Designing a minibinder against a FeoA domain protein

The target is a FeoA domain protein from Actinomycetes.

Target sequence: MSTTTTEPTPLSLLRRGQRGRVTAVTEERGSQLARRLVDLGLEPGREVLVGRRAPLGDPTTYTVADYCLSLRRREAALVMVEVLA

Starting binder sequence: SKFKRRILEVLVEIRKELRRKLKKAKTKRGKRIYRLYIKATKEKIKKLAKELGVKEKEVRKNVKVSEEDYYRAYAALYLSKTPDVLIPFPFLD

Predicted structure:
Amino acid sequence: MSTTTTEPTPLSLLRRGQRGRVTAVTEERGSQLARRLVDLGLEPGREVLVGRRAPLGDPTTYTVADYCLSLRRREAALVMVEVLA
Amino acid sequence: SKFKRRILEVLVEIRKELRRKLKKAKTKRGKRIYRLYIKATKEKIKKLAKELGVKEKEVRKNVKVSEEDYYRAYAALYLSKTPDVLIPFPFLD
């Protein structure tokens, strides 16, 4: 039974090497931040590959298309994904 | 200070790697993202160089930069300034 068909997961909870497909960006920390994340390419349908986490625990690198984003846990937590593998 | 001088050296190397990534980017959005990061890094270099009283051309180039050096530079400059959009780390491979 796959868990990818049930509940969205915050991107911040995925581990290095996992992939997620963005389902939404929440606005709980304001619509301006959410819009900015979408402008950076974190829009519904986009696949994201989780990269390395900094030794101090933040930020984490995410591969999106042909570029990388560095997001803090609080920012990545706003990006809801369907875990792909 | 020696710490801030090291951070400046690391930022110069980060800009260099971002320029390389820009050349390799294939999409319009990817190119735009790397141009944004290059601009932000250049501004940080200017500010730190001015703070230290050094000219950019006097900054040691082609120094070996570890992954920890990149994270340390990032933490010292960006987290204390609470930026909304983060500059990509040097996982440039």

Every structure and outcome here reflects a prediction model's view of the interface, not a laboratory measurement.

What happens with R29→F and Y37→F, both in the binder's second helix? The mutant ranks about level with the starting design, which remains the incumbent, the best design so far. F29 gives up arginine's salt bridge to target E43 but still lies against G41 and Y67, while F37 settles onto target L69. Binder I87 also loses its backbone hydrogen bond to target S70. Added nonpolar contact may be offsetting the polar losses.

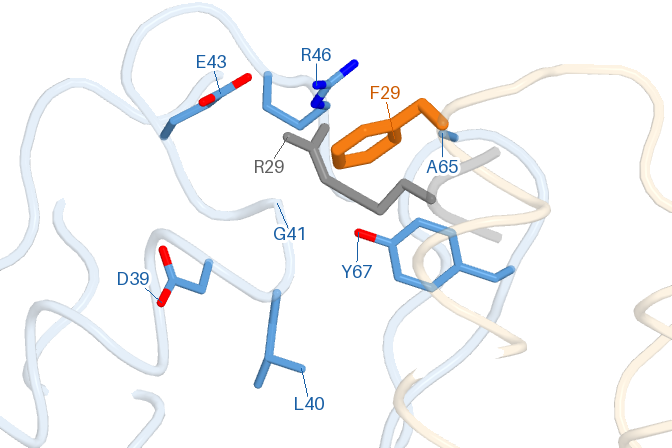
R29→F near target G41, E43, R46 and Y67, with the old side chain gray, the new one orange and target residues blue. Throughout, dashed lines are the polar contacts of just the one model drawn; some don't hold up in repeat predictions, and the text doesn't count them.

How about E67→A in the third helix, with F91→I in the binder's tail loop? Predicted affinity is essentially unchanged, and neither is kept. Alanine removes a salt bridge to target R52, while position 91 has no lasting contact with either side chain. That salt bridge seems dispensable here.

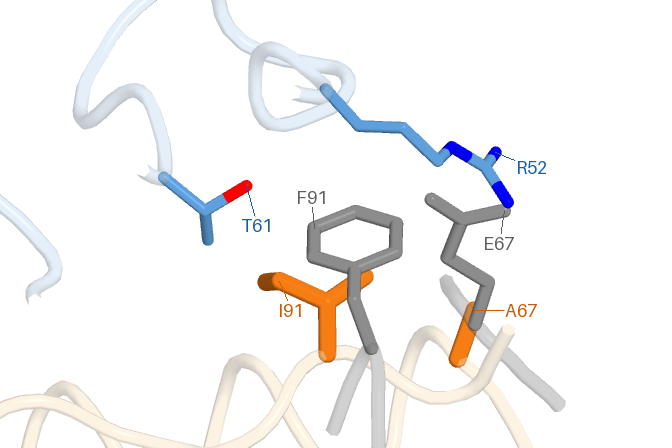
E67→A and F91→I, with target R52 and T61.

What do the tail replacements P88→M and F89→Q do? The predicted effect is neutral, so the incumbent stays. Binder P88 only grazes target C68 and S70, and methionine just brushes S70. Glutamine loses F89's faint contacts, and nearby binder V85 and I87 let go of target L40 and S70, respectively. The contacts do not explain why these losses are tolerated.

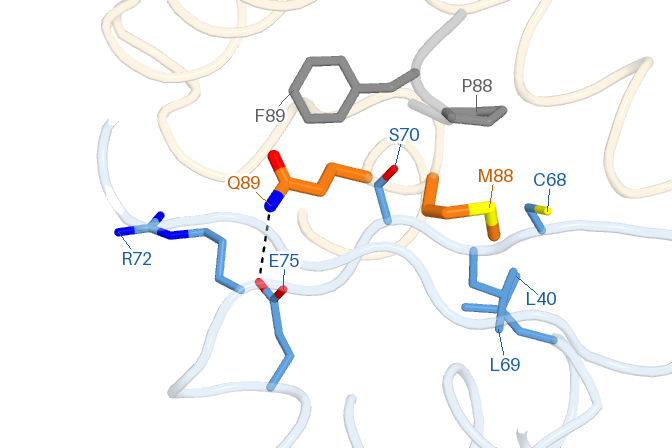
P88→M and F89→Q near target C68, L69 and S70, with the old binder overlaid on the new pose.

What comes of R29→K and I33→A in the second helix, plus L79→M in the tail? The calculation disfavors this mutant, and it is dropped. It cannot be placed reliably on the target, so its contacts are unknown. In the incumbent, R29 pairs with target E43, I33 rests against target L40 and Y67, and L79 skims target R72. Shrinking I33 plausibly removes hydrophobic support, but no replacement is tested alone.

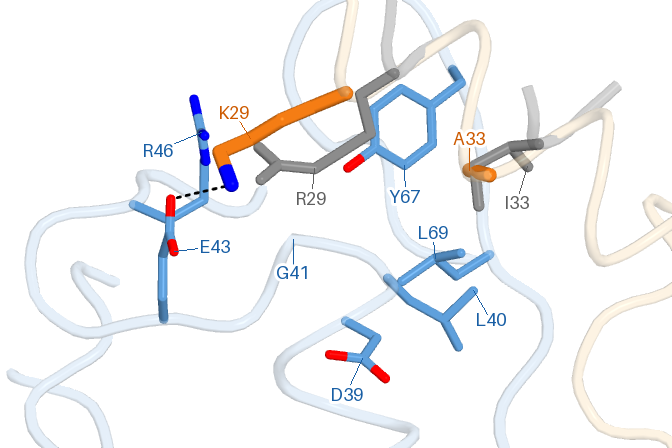
R29→K and I33→A, with target L40, E43 and Y67.

How does the binder fare with K47→A in the second helix and S80→G and L86→Y in the tail? It ranks higher and becomes the incumbent. Where leucine hardly reaches target S70, tyrosine lies against S70, R72 and E75 and hydrogen bonds to R72 and E75. A ring tipped with a hydroxyl suits such a polar patch. Binder positions 47 and 80 stay out of steady contact, so Y86 is the most visible explanation, though the gain belongs to the set.

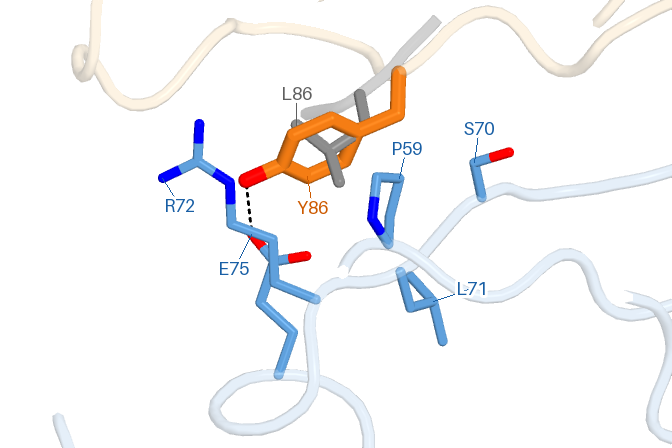
L86→Y, with target S70, R72 and E75.

What does L77→G do alone, in the loop after the third helix? Predicted affinity rises, and the glycine is carried forward. Neither residue holds a contact with the target, so contacts cannot explain the gain. Glycine allows backbone angles that leucine does not, which might help the tail find its position.

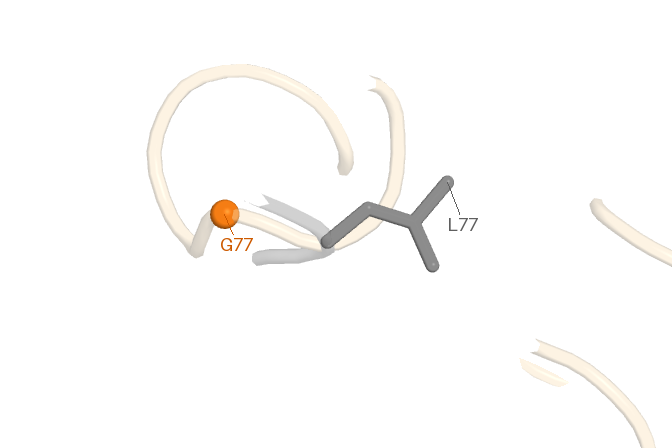
L77→G, with no target residue close enough to draw.

What if the tail takes Y86→F and L92→P? The ranking hardly moves, and the incumbent stands. Lacking the hydroxyl, F86 loses the hydrogen bond to target R72 and only brushes S70. Proline gives up leucine's contact with target R52. This cautions against treating the Y86 hydroxyl as essential.

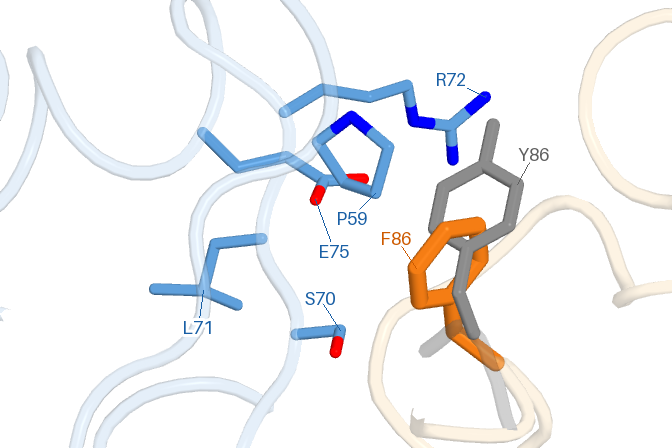
Y86→F, with target S70, R72 and E75.

Where do Y70→A in the third helix and L92→V in the tail leave the design? It ranks lower, and both are discarded. Valine keeps leucine's contact with target R52, while alanine loses the tyrosine's light touch on target P59 and S70. Such small changes explain little. The binder's Y70 ring might support its own fold, but its effect is not separated from that of V92.

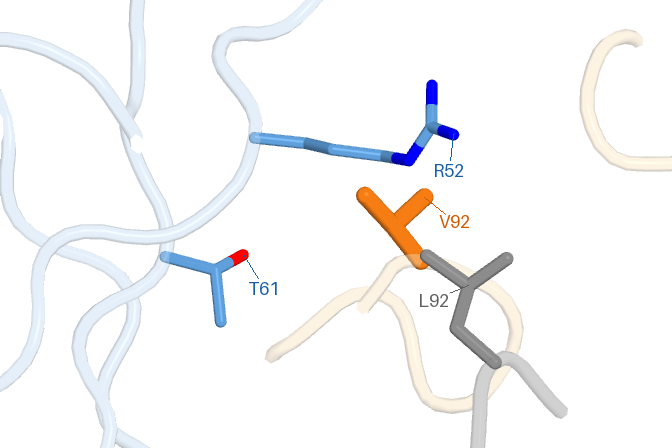
L92→V near target R52 and T61, with the old binder overlaid on the new pose.

What follows from A25→Y, in the loop before the second helix, together with Y37→M? Predicted affinity falls sharply, and the mutant is set aside. Y25 leans on target D66 and Y67, where alanine scarcely reaches D66. M37 loses the hydrogen bond that Y37 now makes to the backbone of target C68, and only grazes C68 and L69. Either extra bulk in the loop or the missing ring at 37 could be responsible.

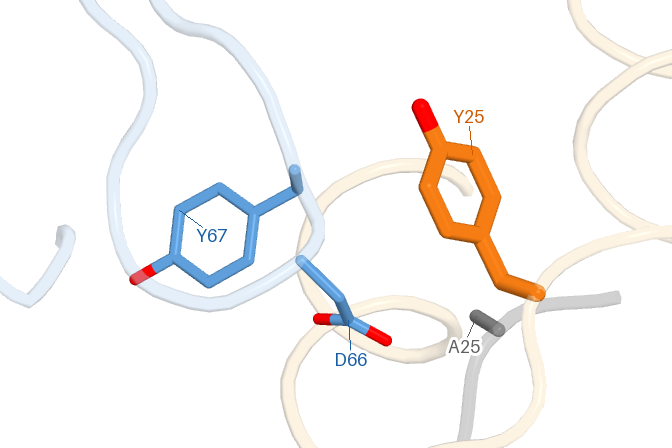
A25→Y, with target D66 and Y67.

How about T41→V in the second helix and K81→I in the tail? The predicted effect is positive, and both join the incumbent. Neither position engages the target steadily, before or after. Binder D84, however, now meets target L33 and E75, despite sharing the latter's negative charge. The more hydrophobic side chains may act indirectly by settling the tail, though their contributions cannot be separated.

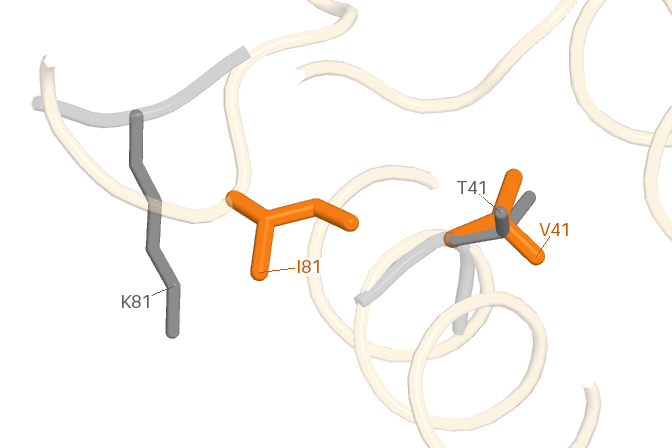
T41→V and K81→I, with the old binder overlaid on the new pose and no target residue near enough to draw.

What happens when the second helix takes G30→L and Y37→F? The calculation shows no real preference, so neither is adopted. L30 presses against target D66 and Y67, and F37 exchanges the hydrogen bond to target C68 for contact with L69. Meanwhile, binder K26 and T27 lose their backbone hydrogen bonds to target D66. Leucine may be gaining its contacts by displacing that loop.

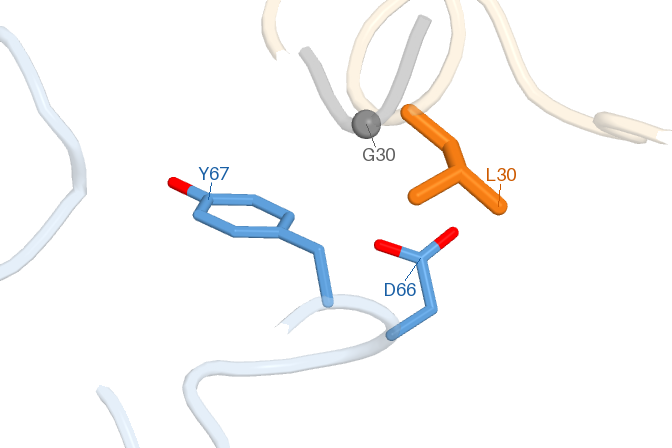
G30→L, with target D66 and Y67.

What is the effect of T27→S in that same loop and Y71→I in the third helix? The predicted effect is negative, and the incumbent holds. Serine preserves the hydrogen bonds to target D66 but loses threonine's snug fit against it. Isoleucine reaches target A54 but not P55, and binder Y74 loses touch with target D58. Both replacements trim the contact surface, and either could account for the decline.

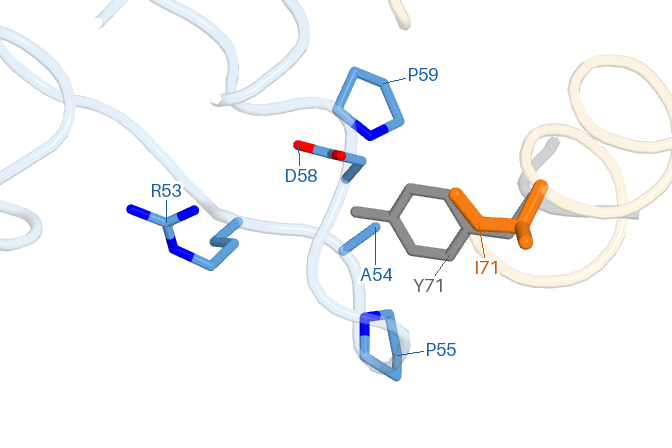
Y71→I, with target A54, P55, D58 and P59.

Does K42→E, a charge reversal in the second helix, change anything? Predicted affinity stays about the same, and lysine is retained. Neither side chain has a persistent partner on the target, which probably explains why the charge matters so little.

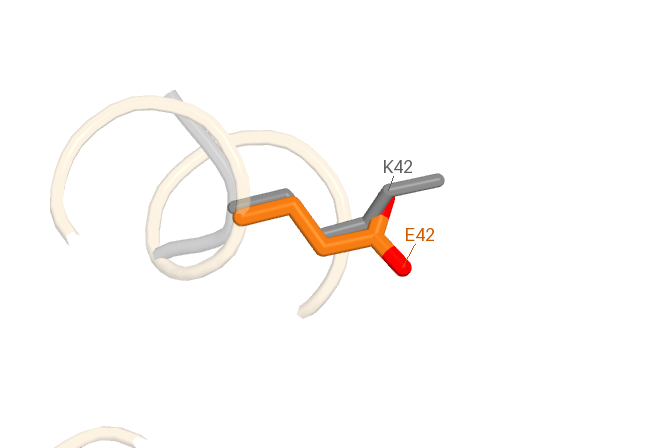
K42→E, with no target residue within drawing range.

How does Y86→F fare alongside P88→D in the tail? The pair is disfavored by the calculation and left behind. F86 still touches target R72, but the hydrogen bond to it disappears, as does the backbone pairing with target S70. D88 stays against target C68 and adds hydrogen bonds to T61 and S70. Since F86 and M88 are each tolerated in earlier mutants, the cost may come from partly burying aspartate's charge, or from this particular combination.

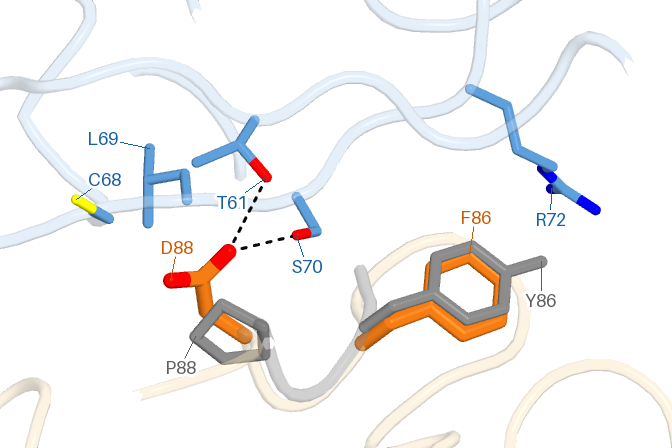
Y86→F and P88→D, with target T61, C68, S70 and R72.

What does G77→L, restoring the original loop residue, do now? The mutant ranks far lower, so glycine stays. Position 77 still makes no stable contact, but its surroundings shift: binder Y74 leaves target D58, and binder D84 moves from target L33 to R36. With the swap tested alone in both directions, the predicted preference for glycine is consistent, and loop geometry is a plausible cause.

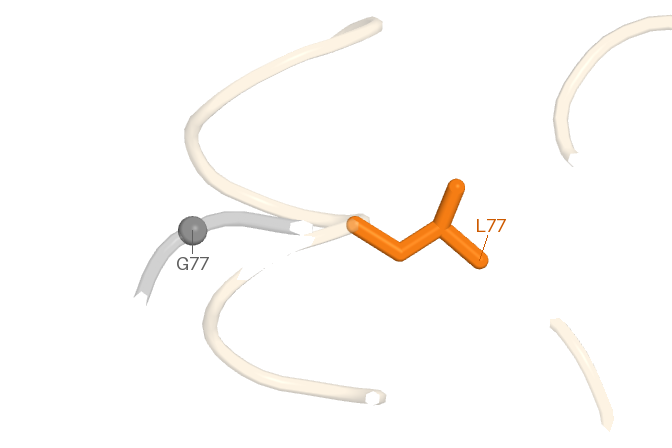
G77→L, with the old binder overlaid on the new pose and no target residue close enough to show.

And what about Y37→F by itself in the second helix? It is favored by the calculation and enters the incumbent. Removing the hydroxyl trades the hydrogen bond to the backbone of target C68 for contact with L69, whose hydrocarbon side chain suits a nonpolar ring. The earlier ties involving F37 suggest that its companion replacements, or the different background in the first case, mask the benefit.

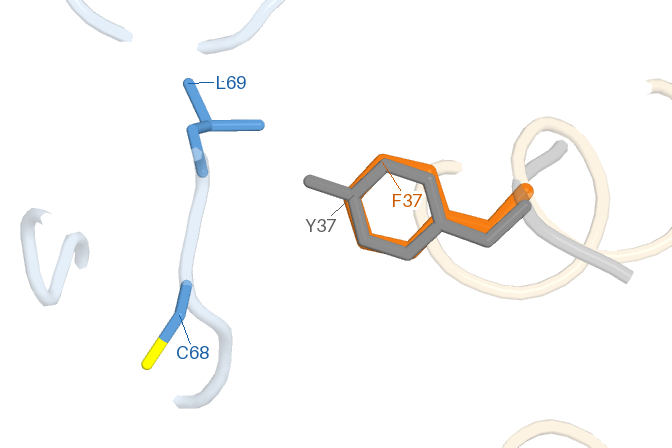
Y37→F, with target C68 and L69.

What results from E67→R in the third helix and L92→K in the tail? Predicted affinity rises, and both are kept. R67 lies against target R52, putting like charges together where glutamate forms a salt bridge, and K92 loses leucine's contact with that arginine. Binder D93, however, now forms a salt bridge to it. This change of partner may outweigh the repulsion, though neither replacement can be credited alone.

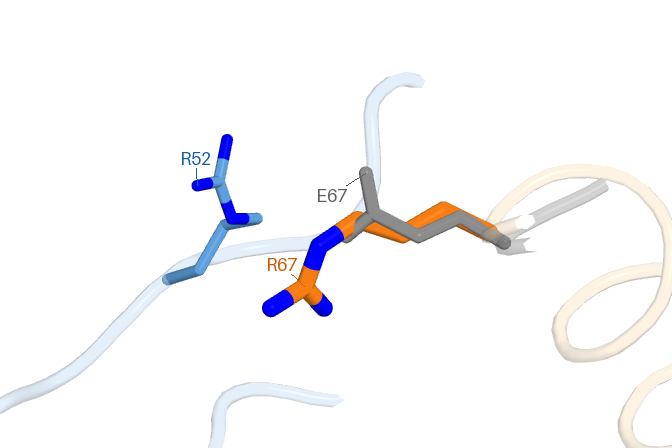
E67→R, with target R52.

That mutant is the best design overall, ranking far higher than the start, with a confidently predicted interface. It carries Y37→F, T41→V, K47→A, E67→R, L77→G, S80→G, K81→I, L86→Y and L92→K.

Final binder sequence: SKFKRRILEVLVEIRKELRRKLKKAKTKRGKRIYRLFIKAVKEKIKALAKELGVKEKEVRKNVKVSREDYYRAYAAGYLGITPDVYIPFPFKD

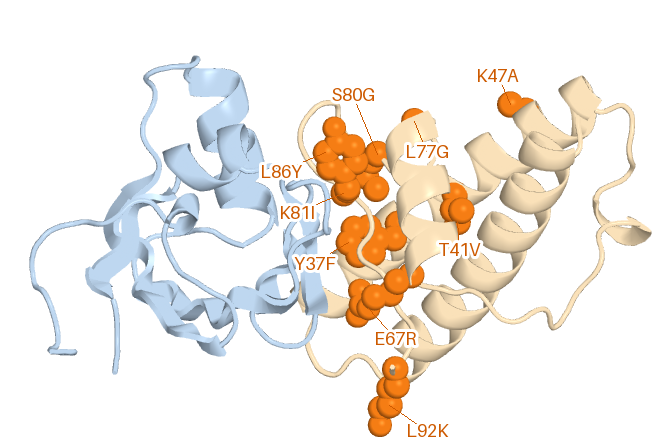
The whole final complex, with the target pale blue, the binder pale orange and side chains that differ from the start as orange spheres.

So what does this target want from a binder? The predictions favor nonpolar cover for target L40, Y67 and L69, supplied by binder I33, Y34, F37 and V85, with phenylalanine preferred over tyrosine at 37. Beside that patch, binder K26 and T27 hydrogen bond to target D66, and a positive R29 pairs with target E43. On the third helix, aromatic Y71 and Y74 cover the target loop from A54 to P59.

In the tail, the calculation clearly favors glycine at 77, even though it has no steady partner. The top-ranked design also sets an aromatic Y86 along target S70 and R72, rests P88 against target C68 and L69, and offers acidic D84 and D93 to target R36 and R52, respectively.

The clearest thing the predictions advise against is leucine at binder position 77. They also disfavor mutants that shrink T27, I33, Y70 or Y71, or introduce Y25, M37 or D88, although each of those warnings comes from replacements made in combination.